The target was a bacterial helix-turn-helix protein.

Target sequence: MTIPAHRIAFGERLRTLRRELGWSSQEAFAHHVGLDRTYISGLERGSRNPTLDVIVKLAHGLDVKPAELLSTIY

Starting nanobody (VHH), numbered sequentially like the target: QVQLVESGGGSVQAGGSLRLSCAASGNISSVRAFGWFRQAPGKEREGVAALSLRIDYTYYADSVKGRFTVSLDNAKNTVYLQMNSLKPEDTALYYCAALPETSRGPILSVDFYAYWGQGTQVTVSA

All structures and binding outcomes described here came from prediction rather than measurement.

## Variant 1: S52H

Carrying S52H, the predicted complex appeared far less stable than that of the parent, the best design so far. In the parent, Ser52 of the binder's CDR2 hydrogen-bonded to target Asp63. The variant could not be placed reliably on the target. Histidine can also donate a hydrogen bond, but its ring was probably too bulky to replace a small hydroxyl here.

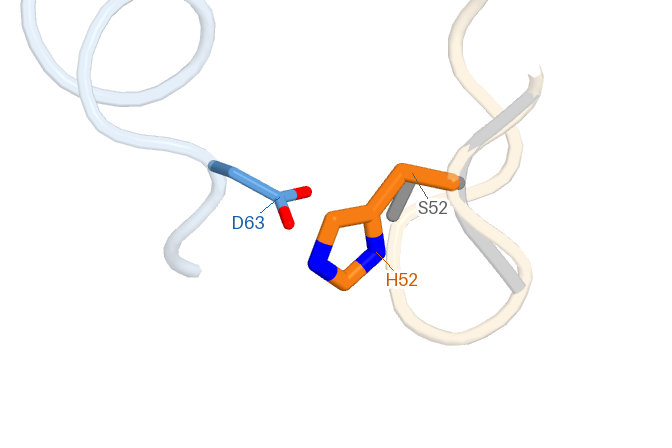
S52H laid onto the parent's pose near target Asp63, with the old side chain gray, the new one orange and target residues blue. Here and below, any dashes link polar atoms that lie close in one sampled model; the text follows the consensus of the predictions, so the two can differ.

## Variant 2: Y59Q

Y59Q placed the design far below the parent in predicted binding. Tyr59, in CDR2, had rested against target His60 and hydrogen-bonded to its backbone. With glutamine, no dependable binding mode emerged. An amide retains hydrogen-bonding ability but lacks tyrosine's reach and flat surface, suggesting that polarity alone was insufficient.

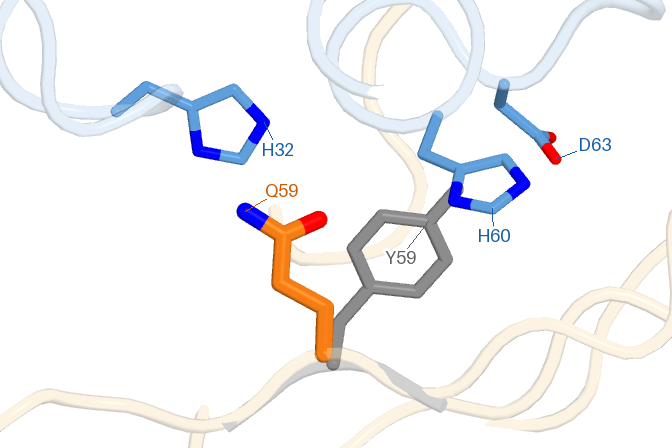
Y59Q superimposed on the parent's pose, with target His32, His60 and Asp63.

## Variant 3: Y57E+R104N+P106F

The modelled interaction between the target and the Y57E+R104N+P106F variant suffered badly. In the parent, CDR2 Tyr57 lay against target His60. In CDR3, Arg104 formed a salt bridge with target Glu20 and touched Leu21, while Pro106 covered target Gly22 and Trp23. The variant's position was uncertain, and with all these sites altered together, no single substitution could be blamed.

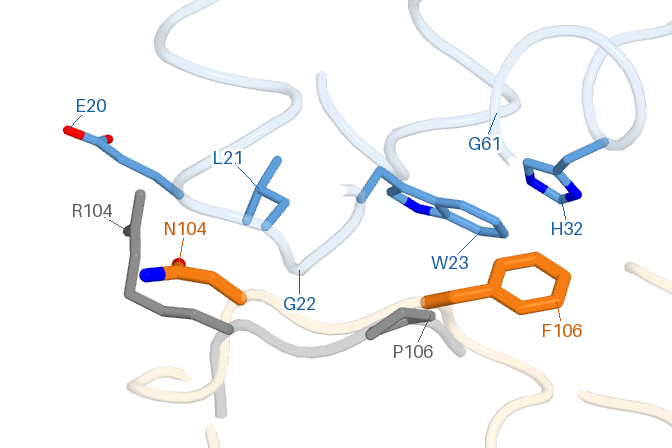
R104N and P106F, with target Glu20, Leu21, Gly22, Trp23, His32 and Gly61.

## Variant 4: P106Q

P106Q seemed inconsequential for predicted binding. Like proline, binder Gln106 lay against target Gly22 and Trp23, and it added a hydrogen bond to the Gly22 backbone. The new bond may only have repaid the cost of desolvating and ordering a flexible polar side chain. Proline was retained.

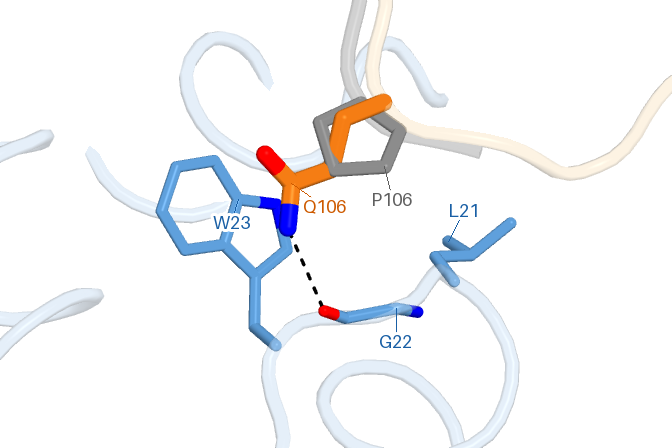
P106Q beside target Leu21, Gly22 and Trp23.

## Variant 5: R104Y

With R104Y, the predicted affinity of the binder for the target fell. Arg104 had supplied both a positive charge for target Glu20 and a contact with Leu21. Tyrosine offers packing surface but cannot form a salt bridge, which may explain why the variant found no well-defined position.

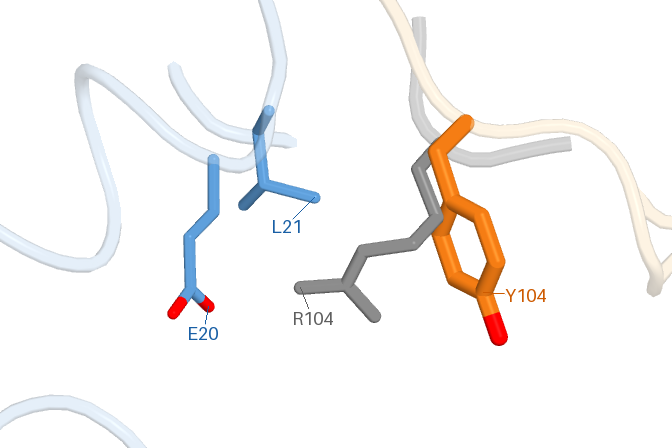
R104Y overlaid on the parent's pose, with target Glu20 and Leu21.

## Variant 6: Y57L

Carrying Y57L, the modelled complex appeared less stable than the parent's. Binder Tyr57 had leaned on target His60, whereas the leucine variant could not be positioned with confidence. Leucine is hydrophobic but branched, and a flat ring plausibly made the better partner for the histidine.

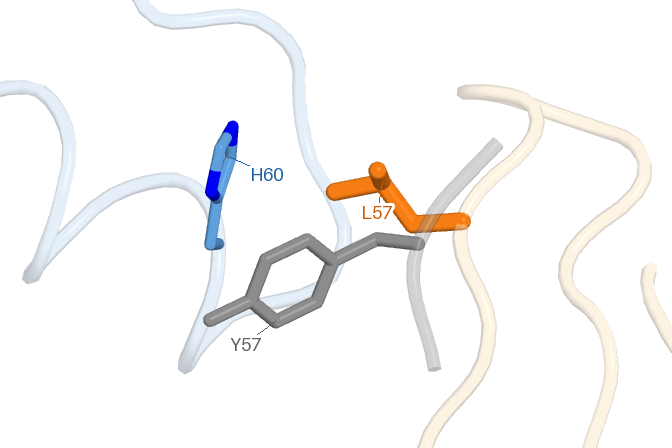
Y57L next to target His60.

## Variant 7: R32T+S52L+I55F

The prediction for R32T+S52L+I55F put it far below the parent. Arg32, in CDR1, had touched target Asp63 and formed a salt bridge with it, Ser52 had hydrogen-bonded to the same residue, and CDR2 Ile55 had spanned target His60, Asp63, Val64 and Lys65. No trustworthy arrangement remained. Stripping polar partners from the aspartate while adding bulk nearby was a likely cause, although the individual effects could not be separated.

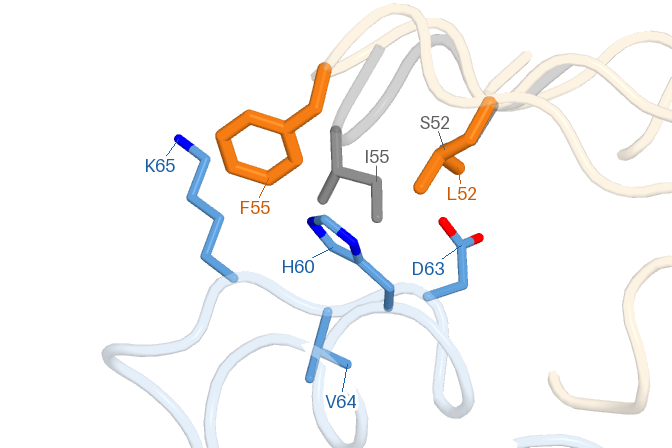
I55F and S52L laid onto the parent's pose, with target His60, Asp63, Val64 and Lys65.

## Variant 8: I55T

The predicted interaction between the target and the I55T variant was essentially unaffected. Binder Thr55 kept isoleucine's contacts with target Asp63 and Val64, gave up His60 and Lys65, and hydrogen-bonded to Asp63. Elsewhere, binder framework Asp62 lost its hydrogen bond to target His31, and Arg104 no longer touched target Leu21. The polar gain apparently balanced these losses, and isoleucine stayed.

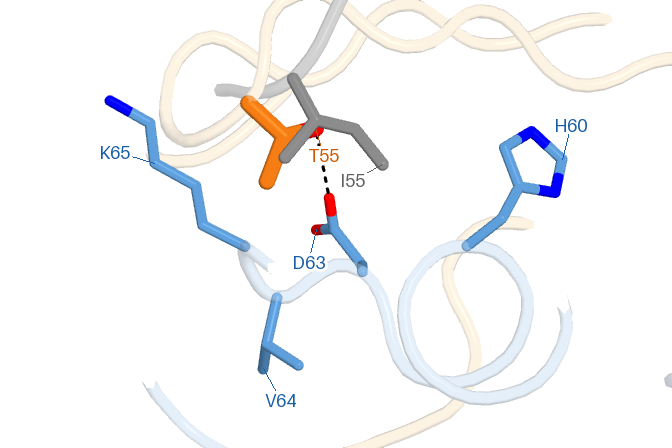
I55T among target His60, Asp63, Val64 and Lys65.

## Variant 9: S52G+Y59N+G105A

S52G+Y59N+G105A seemed strongly unfavorable to predicted binding. It removed the Ser52 hydroxyl that bonded to target Asp63 and the Tyr59 ring that lay on target His60. It also added a methyl group to CDR3 Gly105, which had only grazed target Leu21. The binding mode became uncertain. The first two positions had already proved sensitive, so little could be concluded about the third.

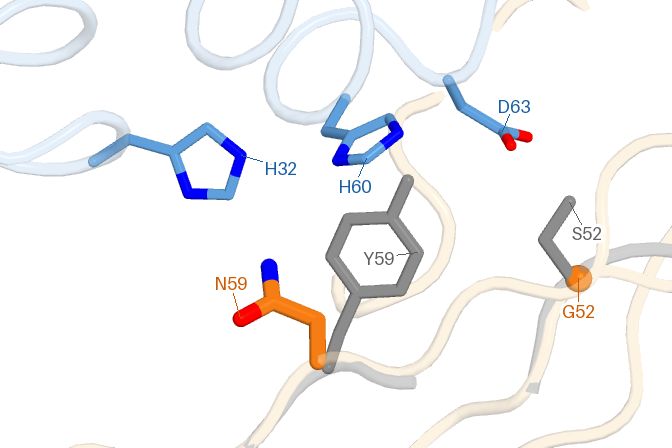
Y59N and S52G superimposed on the parent's pose, with target His32, His60 and Asp63.

## Variant 10: R54Y

With R54Y, the computed affinity rose. Arg54, in CDR2, had hydrogen-bonded to the backbone of target Asp63. Tyr54 instead settled against target Val64 and Lys65 and hydrogen-bonded to Glu68. Its ring probably suited the nonpolar surface of the valine and the lysine's hydrocarbon stem, and it removed a positive charge from the lysine's vicinity.

Other contacts shifted too. Binder Arg32 gained a hydrogen bond to the target's Asp63 backbone, Tyr59 reached target His32, and Arg104 exchanged its salt bridge with target Glu20 for one with Glu68. This variant became the parent.

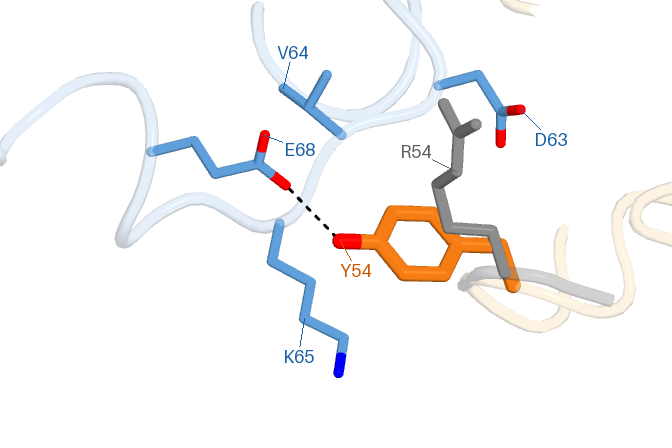
R54Y with target Asp63, Val64, Lys65 and Glu68.

## Variant 11: P106I

Carrying P106I, the predicted complex appeared more stable than the parent's. Binder Ile106 preserved proline's packing against target Gly22 and Trp23 and added a backbone-to-backbone hydrogen bond with target Leu21. Proline has no backbone NH, so replacing it may have enabled this bond. Glutamine had also supplied an NH without benefit in an earlier parent, suggesting that isoleucine's shape and hydrophobicity mattered too. P106I was carried forward.

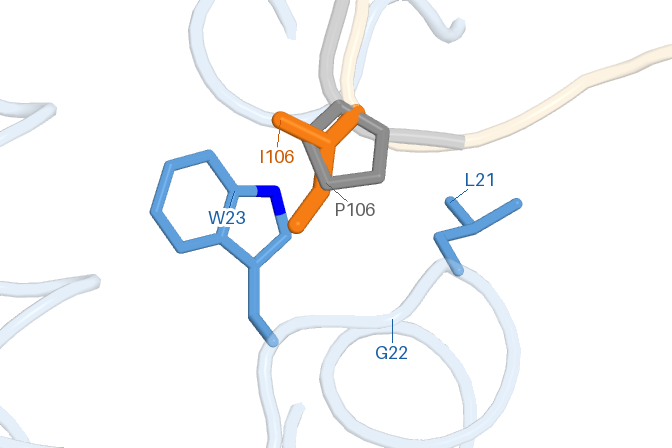
P106I against target Leu21, Gly22 and Trp23.

## Variant 12: A33S

A33S came out level with the parent in predicted binding. Neither alanine nor serine at this CDR1 position made lasting contact with the target, so the added hydroxyl presumably had little to offer the interface. Alanine was kept.

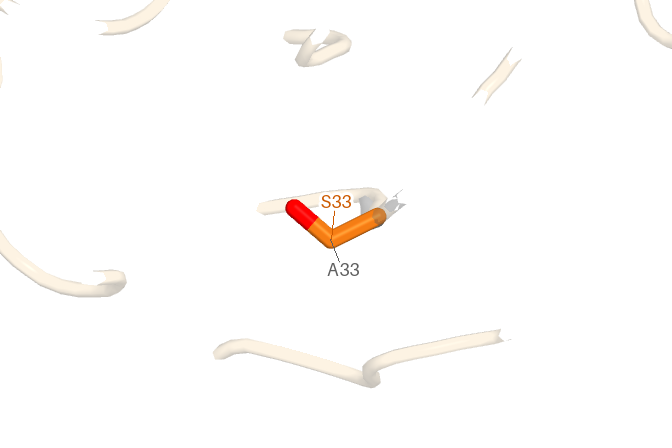
A33S, with no target residue near enough to be drawn.

## Variant 13: Y57F+E101A+F112L

The modelled interaction between the target and the Y57F+E101A+F112L variant benefited. Binder Phe57 lay against target His60 as tyrosine had, indicating that the hydroxyl was dispensable. In CDR3, neither Glu101 nor Ala101 engaged the target consistently, and Leu112 lost the glancing contact that Phe112 had made with target Leu21. Binder Tyr54 also lost its hydrogen bond to target Glu68.

These contacts did not explain the gain, and no substitution could be credited alone. All three passed into the new parent.

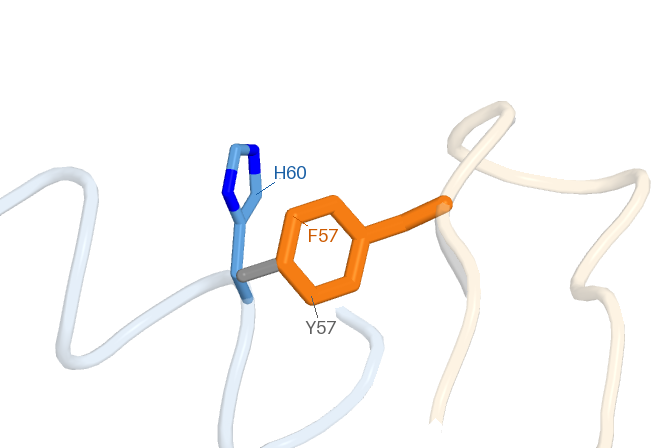
Y57F beside target His60.

## Variant 14: R32K+R104F+G105T

R32K+R104F+G105T seemed highly unfavorable to predicted binding. In the parent, Arg32 held target Asp63 through both its side chain and its backbone, Arg104 paired with target Glu68 and touched Leu21, and Gly105 brushed target Leu21 and Leu62. The variant had no reliable placement. Lysine keeps the charge but lacks arginine's broad hydrogen-bonding group, phenylalanine is uncharged, and threonine restricts the backbone more than glycine. Any of these could have contributed.

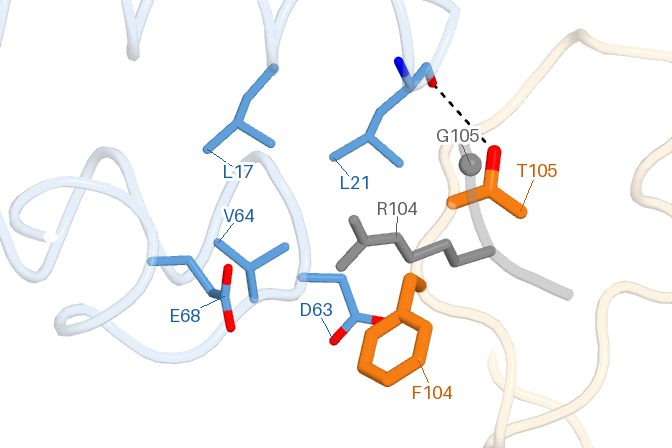
R104F and G105T, with target Leu17, Leu21, Asp63, Val64 and Glu68.

## Variant 15: R104W

With R104W, the expected affinity fell sharply. The parent's Arg104 had lain against target Leu21 while reaching Glu68, and with tryptophan the binding mode was left unresolved. As with tyrosine earlier, an aromatic ring apparently could not replace a long, flexible side chain ending in a positive charge.

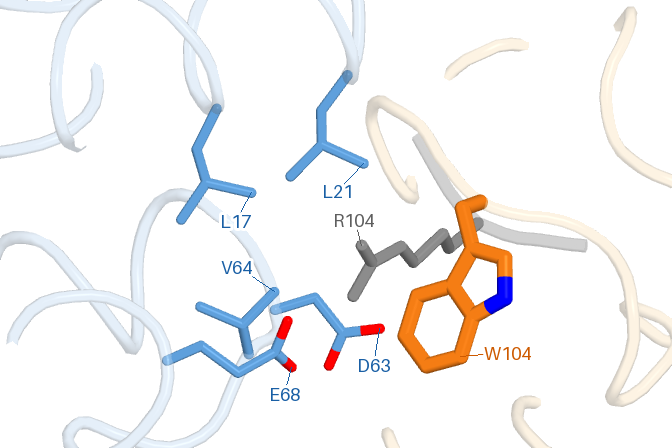
R104W overlaid on the parent's pose, with target Leu17, Leu21, Asp63, Val64 and Glu68.

## Variant 16: F57W+Y59V+I106T

Carrying F57W+Y59V+I106T, the computed complex appeared much less stable than the parent's. Binder Phe57 and Tyr59 had both contacted target His60, with Tyr59 also bonding to its backbone and touching target His32. Ile106 had engaged target Leu21, Gly22 and Trp23. No convincing arrangement was found for the variant. Its failure fitted the earlier losses on replacing Tyr59, but the larger ring at 57 or the smaller, more polar residue at 106 may have shared responsibility.

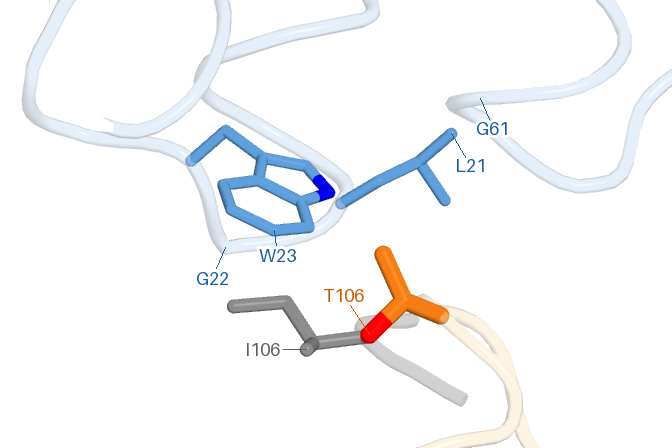
I106T laid onto the parent's pose, with target Leu21, Gly22, Trp23 and Gly61.

## Variant 17: R32H

R32H placed the design below the parent in predicted binding. Binder Arg32 had formed a salt bridge with target Asp63 and a hydrogen bond to its backbone, but the histidine made no persistent target contact. Being shorter and mostly neutral, it probably could neither reach nor complement the aspartate. Binder Tyr54 regained its hydrogen bond to target Glu68, which did not make up the loss, and arginine stayed.

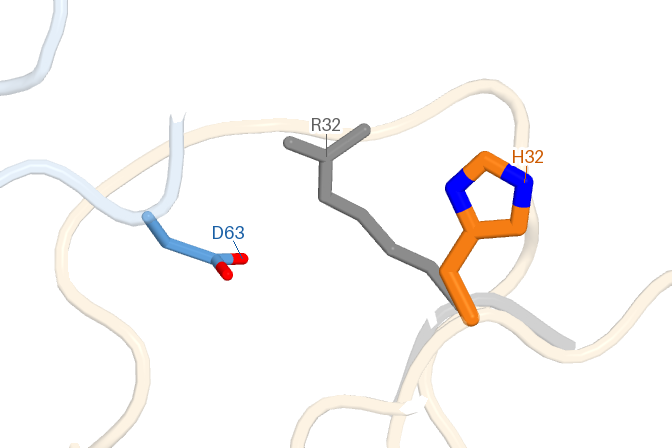
R32H near target Asp63.

## The best design and the target's preferences

The best design was variant 13, which carried R54Y+Y57F+E101A+P106I+F112L. It was predicted to bind far better than the starting nanobody, with a confidently modelled interface.

Final sequence: QVQLVESGGGSVQAGGSLRLSCAASGNISSVRAFGWFRQAPGKEREGVAALSLYIDFTYYADSVKGRFTVSLDNAKNTVYLQMNSLKPEDTALYYCAALPATSRGIILSVDLYAYWGQGTQVTVSA

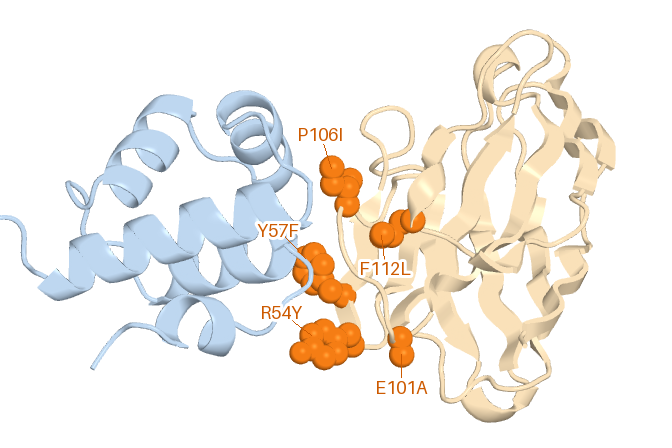
The whole final complex, with the target pale blue, the binder pale orange and side chains that differ from the start as orange spheres.

The predictions favored complementing the target's acidic residues. Target Asp63 was best served by a long, positive arginine at binder position 32 and a small hydroxyl, serine, at 52. Binder Arg104 supplied the charge for target Glu68 while also contacting Leu21.

Around the target's histidines, they favored aromatic rings: phenylalanine or tyrosine at binder position 57 against His60, and tyrosine at 59 to contact His32 and His60 and bond to the His60 backbone. Binder Asp62 hydrogen-bonded to target His31, though its replacement was never tested. Further packing came from binder Tyr54 on target Val64 and Lys65, and from a branched residue at 55, where isoleucine and threonine performed alike. At 106, the preference was for hydrophobic isoleucine over target Gly22 and Trp23, with its backbone bonded to Leu21.

The predictions argued against histidine at binder position 32, bulk at 52, leucine at 57, loss of the tyrosine at 59, and aromatic replacements for Arg104. They also gave little reward for extra hydrogen bonds as such, since those added by Gln106 and Thr55 left computed binding about where it had been.